# Fitting an antibody Fv to an acidic helix of acyl carrier protein

The site on this acyl carrier protein from Bacteroidota posed a problem of mixed chemistry. A short helix and its flanking loops displayed hydrophobic side chains among aspartates and glutamates. Covering nonpolar surface is generally favorable, but stripping water from a carboxylate is costly unless a polar partner takes its place, and a binder had to manage both within a small area.

Target sequence: MNEEKLIEIVIEILKNAKKQIPANISMNMDLRNDLGLDSFNLAEMTVRIEDITGIDVFEAGVISTLQDAINRLK

Starting antibody Fv: VH: QVQLVQSGSELKKPGASVRISCKASGYTSTLSFMNWVRQAPGQGLEWMGWINISTGKPTYAQAFTGRFVFSLDTSVNTAYLQINSLEAGDTAVYYCARLDFSSRGALAYWGQGTLVTVSS VL: QSALTQPPSASGSPGQSVTISCTGTSSNIGGDFYVSWYQQHPGSAPKLIIYENSKRPSGVPDRFSGSKSGNTASLTVSGLQAEDEADYYCSSFTDSRRIVFGGGTKLTVL

Co-folded model of the target and the binder:
């Protein structure tokens, strides 16, 4: 799992939720406040990440950014 | 349409174990979780937790982090709830309910329920 | 029981409207989460009647409507009929990735 794939996952979730997609997504954007992901969108994101990696990035607690997610996948 | 068919009622003594099955049929959308919901006689609905259908990883509500075990057998599209060391307070109807992300977290599909009676 | 509070009972006469409230907190209903409503007749499994705060599944009559404002969700049953006599539960996600139910409301049609 790399940054590019994680950004693709977020874009797909936003598209399916019919939400605005920021023109440039950076790894330090806040998942809720900057990317507009609600709690259900975040649950979907963690399932998609777990399907690829076997890791539940929320298991050790709540994360705030895509960078936090990548750090838990190392 | 998705249908969830649960195993039949159980009469057990304290200290025994029980395993409830929930067989799914029909097509579902992606990103699904099988939920377990308890309803004691005359009481409301209580979420017990869920199991991720894709990974088989369970998540338990705090009150259910001990004697309760969720599992899957994907070869027969069946989820299981096992309750160990049964107590009289475990007497309840147990529902499986499927959450699909297309329903935005709603429990759109429910099994018919399985009554477990724990009596000495 | 989580933070979702429903009145334990409600009643109305045939043809009237009844509204059932479901009050939570900023950690569930009040924080951008989706509210669902379930109808349960005696001896039967719960049935989803409202999802995504206000949407109806196929086959649910339009006399069932849902809304949400702040920490409170509402289910309104208009044109009350005898078969609407049932228990009604609200549900929401929480900010700790849990599903919570309200305590339930017994609706009686007089």

All structures and binding effects described here were computational predictions, not measurements. Binder residues are marked HC (heavy chain) or LC (light chain), and unmarked residues belong to the target. Numbering is sequential along each chain and follows no antibody scheme. Each variant made one replacement in the current lead, initially the starting Fv, and was compared with that lead.

## CDR-H2 and the end of the helix

With HC K57R, the binder was predicted to hold the target about as firmly as before. The lysine had formed a salt bridge with E59. The arginine instead lay against E50, paired with its carboxylate and hydrogen-bonded to the backbone of G54. Elsewhere, HC T55 reached D51 and LC D32 lost contact with D38. One acidic partner had apparently been traded for another of similar value, and lysine was retained.

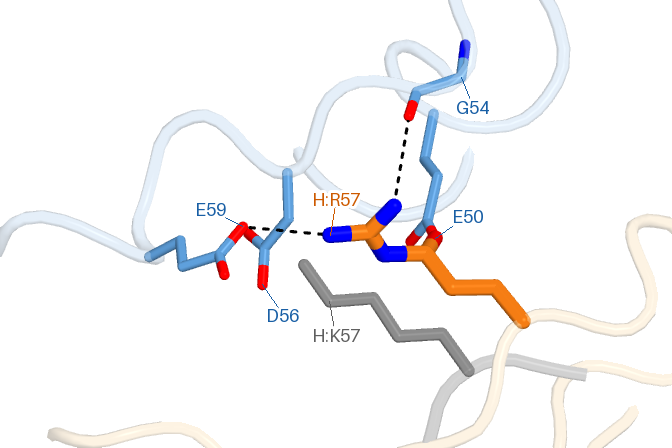
HC K57R near E50, G54, D56 and E59, with the old side chain in gray, the new one in orange and target residues in blue. Here and below, any dashes link polar atoms that lie close in one sampled model; the description keeps to bonds found in a majority of the models.

With HC T55I, the modelled association improved. Threonine at this CDR-H2 position had touched E50, whereas isoleucine rested against both E50 and D51. HC N52 also gained a hydrogen bond to D51, and HC K57 one to the G54 backbone. Acidic side chains have nonpolar stems, and the larger isoleucine probably covered these while leaving the carboxylates to polar neighbors. This variant became the current lead.

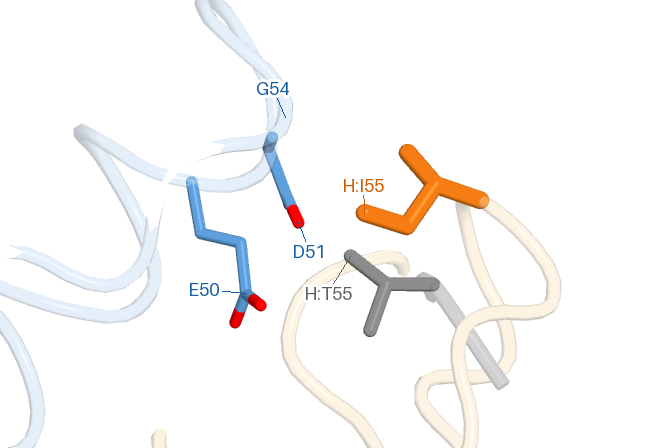
HC T55I beside E50, D51 and G54.

HC K57S was flagged for a predicted loss of affinity. In the current lead, the lysine made a salt bridge with E50 and a hydrogen bond to the G54 backbone. Serine kept no stable contact with the target, and HC F101 lost its contact with A43. Given the earlier tolerance of arginine, the position appeared to need a long, positively charged side chain. Lysine stayed.

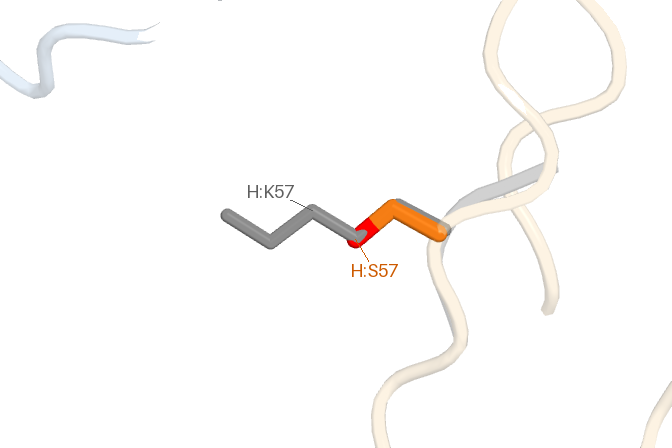
HC K57S, with the old binder laid onto the new pose and no target residue close enough to be drawn.

## Charged residues of the light chain

With LC R97I, the binder was expected to hold the target less firmly. This CDR-L3 arginine had hydrogen-bonded to T46, lain along D56 and formed salt bridges with both E50 and D56. Isoleucine found nonpolar contacts with A43 and F58 instead, while HC K57 lost its bond to G54. The new packing presumably could not compensate for the lost polar network, and the replacement was dropped.

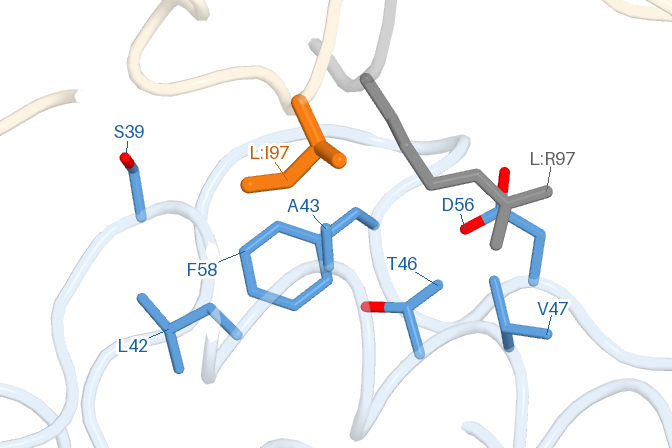
LC R97I among A43, T46, V47, D56 and F58.

With LC D32I, the computed association deteriorated. Both the aspartate and the isoleucine at this CDR-L1 position lay against D38, and LC F93 gained a contact with A43. Removing a negative charge beside a target aspartate might have seemed helpful, and these contacts did not explain the loss. Aspartate was kept.

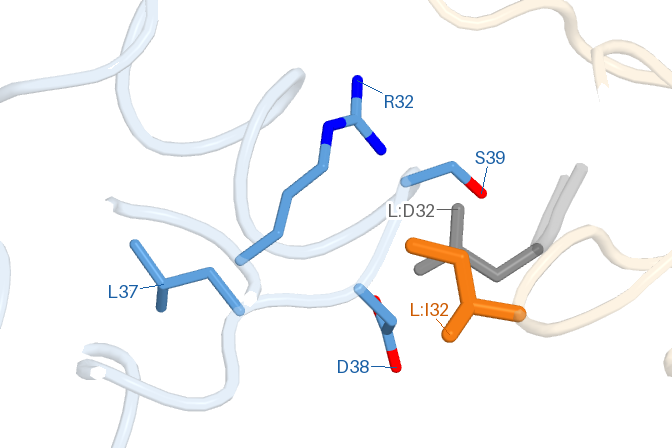
LC D32I near R32, L37, D38 and S39.

LC R97A was flagged for a large drop in predicted affinity. The variant could not be placed on the target with confidence, so no new contacts could be assigned. Alanine offered neither the arginine's bonds to T46, E50 and D56 nor the bulk with which isoleucine had reached A43 and F58. The two variants together suggested that the arginine anchored the complex, and it was retained.

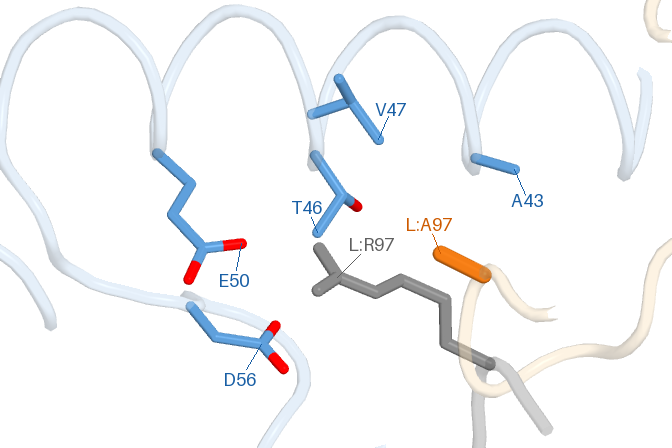
LC R97A with A43, T46, V47, E50 and D56.

With LC D32L, the modelled hold on the target weakened. The aspartate's contact with D38 disappeared, and leucine only grazed S39. As isoleucine had kept the D38 contact and also fared worse, losing that contact was unlikely to be the whole cause. A nonpolar side chain seemed poorly suited to this polar spot, and the current lead was unchanged.

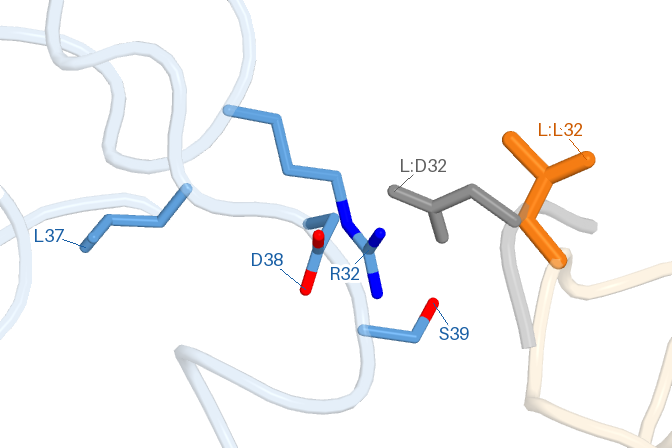
LC D32L near R32, L37, D38 and S39.

## The heavy chain along the helix face

With HC F101V, the predicted association deteriorated. The CDR-H3 phenylalanine had spread across F40, A43, E44 and V47, which occupy successive turns of the helix. Valine made only a glancing contact with F40. HC L31 gained a contact with E44 but lost R48, and LC F93 reached A43. Valine was probably too small to cover this largely nonpolar face, so phenylalanine remained.

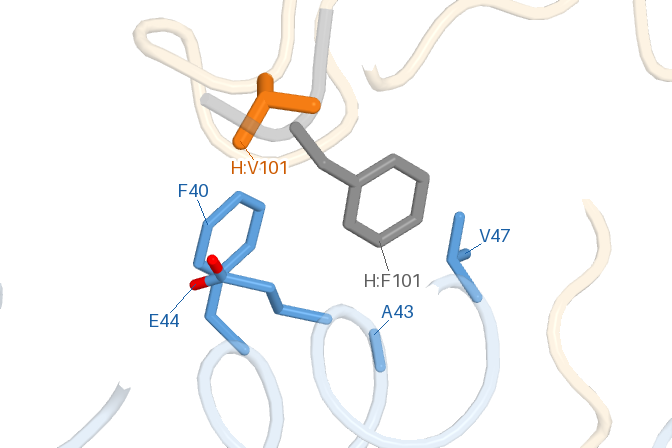
HC F101V facing F40, A43, E44 and V47.

HC I55H was flagged for lower predicted affinity. Histidine lay against E50 and D51 as isoleucine had, and the variant added a hydrogen bond from HC S54 to D51 and a contact between LC F93 and A43. The contacts therefore did not account for the decline. An aliphatic side chain may simply have fitted the stems of these residues better than a polar ring, and isoleucine was kept.

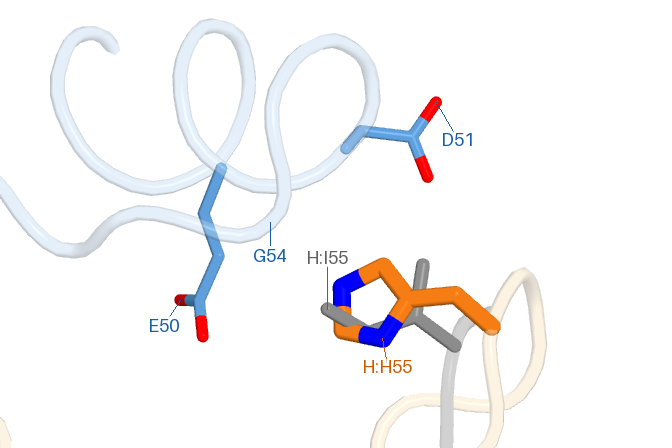
HC I55H beside E50, D51 and G54.

With HC F33M, the binder was computed to hold the target about as firmly as the current lead did. Methionine preserved the contact that this CDR-H1 phenylalanine had made with V47. Elsewhere, HC N52 gained a hydrogen bond to E50, LC F93 touched A43 and LC D95 paired with R32. These additions brought no net benefit, although the ring appeared dispensable. The replacement was not carried forward.

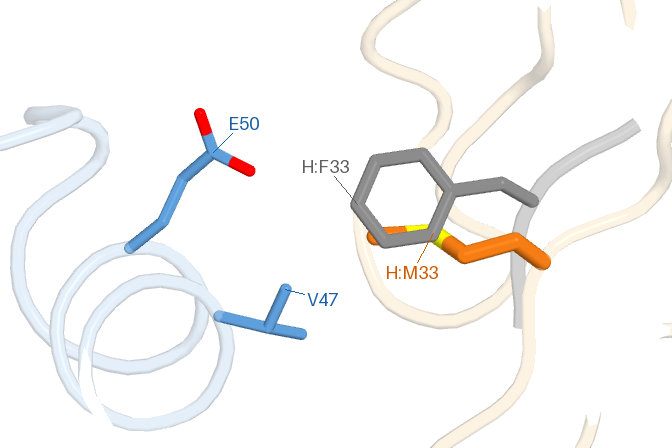
HC F33M near V47 and E50.

## The light chain around D38 and F40

With LC Y34R, the modelled association improved. In the current lead, the CDR-L1 tyrosine rested against F40. Arginine kept that contact and added a salt bridge with D38, while LC F93 gained a contact with A43. Arginine can lie along an aromatic ring while pairing with a carboxylate, although this variant did not separate the effect of adding it from that of removing tyrosine. It became the current lead.

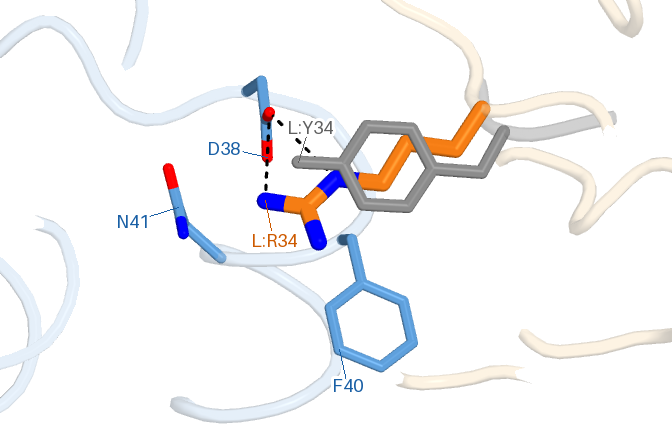
LC Y34R near D38, F40 and N41.

LC F93L was flagged for a predicted gain in affinity. The CDR-L3 phenylalanine had contacted both F40 and A43, but leucine touched only F40, and LC R97 also lost a contact with A43. The contacts alone did not explain the gain. A smaller hydrophobic side chain may have fitted more comfortably beside F40. The replacement was carried into the current lead.

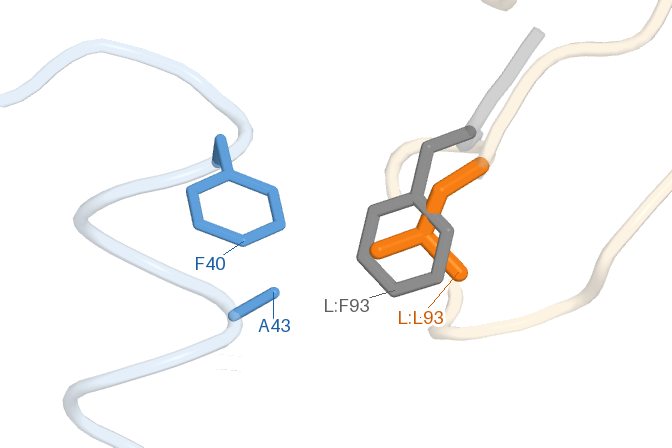
LC F93L facing F40 and A43.

With LC D32N, the binder was predicted to hold the target far less firmly. By this stage the aspartate formed a salt bridge with R32, lay against D38 and hydrogen-bonded to both the backbone and side chain of S39. Asparagine retained only the D38 contact, and HC L31 lost touch with V47. Because asparagine is nearly the same shape but neutral, the result pointed to the carboxylate itself, consistent with the isoleucine and leucine variants. Aspartate stayed.

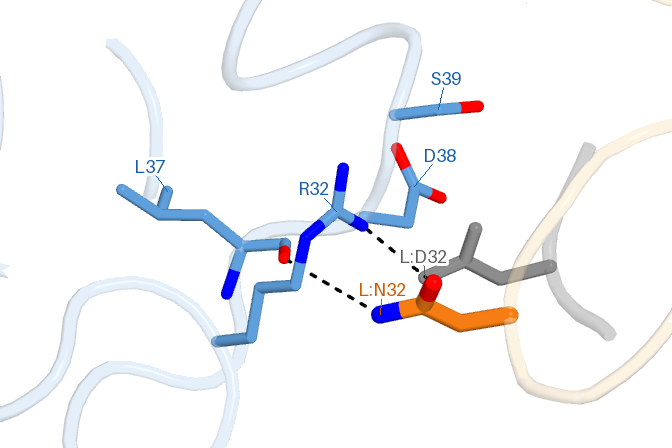
LC D32N near R32, L37, D38 and S39.

## The margins of the helix face

With HC F33V, the computed association improved. The phenylalanine had touched V47, whereas valine made no lasting contact with the target. The gains lay elsewhere: HC N52 hydrogen-bonded to E50, LC L93 reached A43 and LC R97 settled against T46. The smaller residue may have let its neighbors approach more closely, though the longer methionine had produced some similar contacts without a benefit. This variant became the current lead.

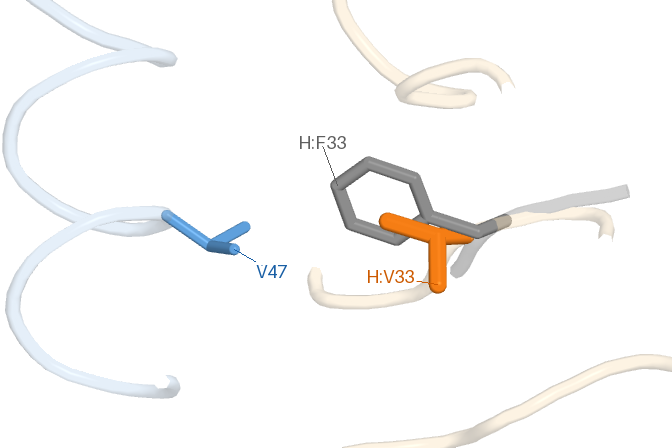
HC F33V near V47.

HC N52R was flagged for a predicted loss of affinity. The CDR-H2 asparagine had hydrogen-bonded to E50 and D51. Arginine formed a salt bridge with D51 and lay against V47, and HC S54 gained a hydrogen bond to D51. However, HC L31 lost contact with E44, HC I55 with D51 and LC L93 with A43. The long side chain probably disturbed the surrounding fit more than its charge could repay, and asparagine was retained.

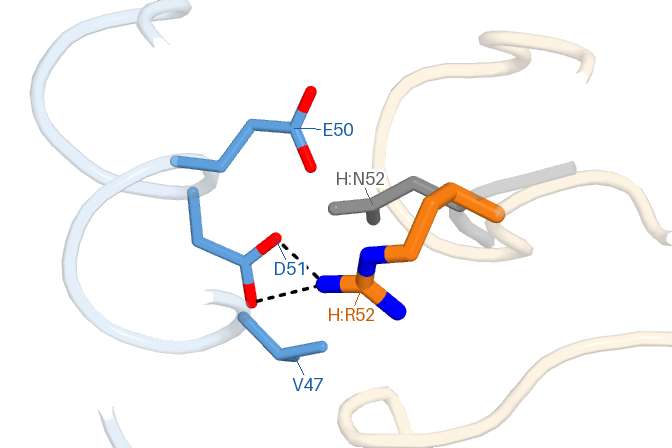
HC N52R near V47, E50 and D51.

With LC D95T, the modelled hold on the target was essentially unchanged. The CDR-L3 aspartate had formed a salt bridge with R32, and threonine touched S39 instead. That salt bridge appeared to matter little, perhaps because LC D32 could also pair with R32. The current lead kept its aspartate.

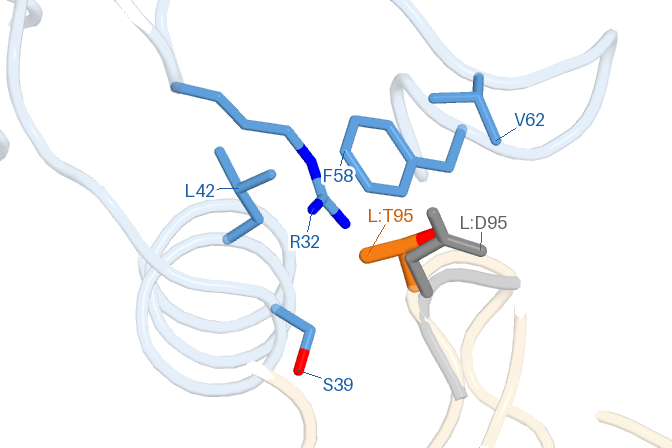
LC D95T near R32, S39, L42 and F58.

With LC R34S, the predicted association held at about the same level. Serine gave up the arginine's salt bridge with D38 and its contact with F40, and only brushed S39. Meanwhile, HC R104 came to rest against F40, HC K57 paired with E59 and LC F33 touched R32. These contacts may have compensated, or the earlier benefit of LC Y34R may have come partly from removing tyrosine. Arginine was retained, but it did not appear essential.

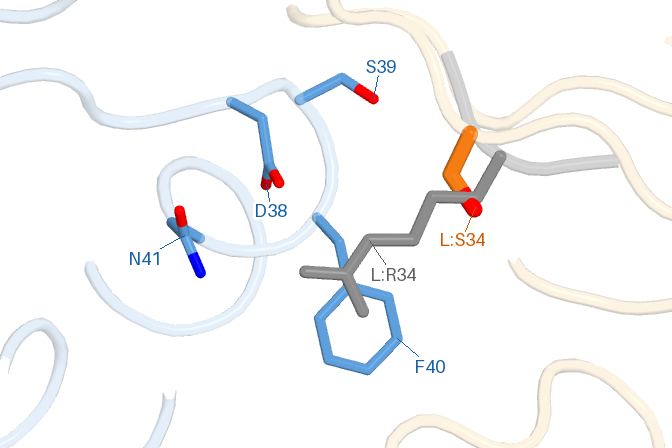
LC R34S near D38, S39, F40 and N41.

## The assembled interface

The best design overall combined HC F33V, HC T55I, LC Y34R and LC F93L. It was predicted to bind far better than the starting Fv, and its interface was modelled with confidence.

Final Fv: VH: QVQLVQSGSELKKPGASVRISCKASGYTSTLSVMNWVRQAPGQGLEWMGWINISIGKPTYAQAFTGRFVFSLDTSVNTAYLQINSLEAGDTAVYYCARLDFSSRGALAYWGQGTLVTVSS VL: QSALTQPPSASGSPGQSVTISCTGTSSNIGGDFRVSWYQQHPGSAPKLIIYENSKRPSGVPDRFSGSKSGNTASLTVSGLQAEDEADYYCSSLTDSRRIVFGGGTKLTVL

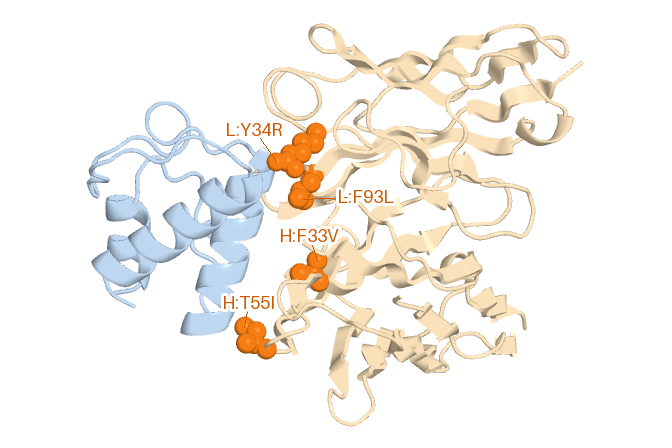
The whole final complex, with the target in pale blue, the binder in pale orange and side chains that differ from the start as orange spheres.

The predictions favored a hydrophobic center bordered by specifically placed charges. The helix face of F40, A43, E44 and V47 was best served by a large side chain, HC F101, with HC L31 alongside at E44 and R48. Next to that center, smaller aliphatic residues were preferred to phenylalanine: leucine at LC 93 and valine at HC 33.

At the acidic end, the models favored arginine at LC 97 for T46, E50 and D56, and lysine or arginine at HC 57 for E50 and the G54 backbone. E50 and D51 were further matched by a compact hydrogen-bonding residue, HC N52, and an aliphatic one, HC I55. At the opposite end, R32 and S39 called for the carboxylate of LC D32. LC 34 accepted arginine or serine, and LC 95 accepted aspartate or threonine.

The predictions argued against removing the charge at LC 32, LC 97 or HC 57, shrinking HC F101 to valine, or placing histidine at HC 55. They also disfavored arginine at HC 52, where a new salt bridge came at the expense of the neighboring fit.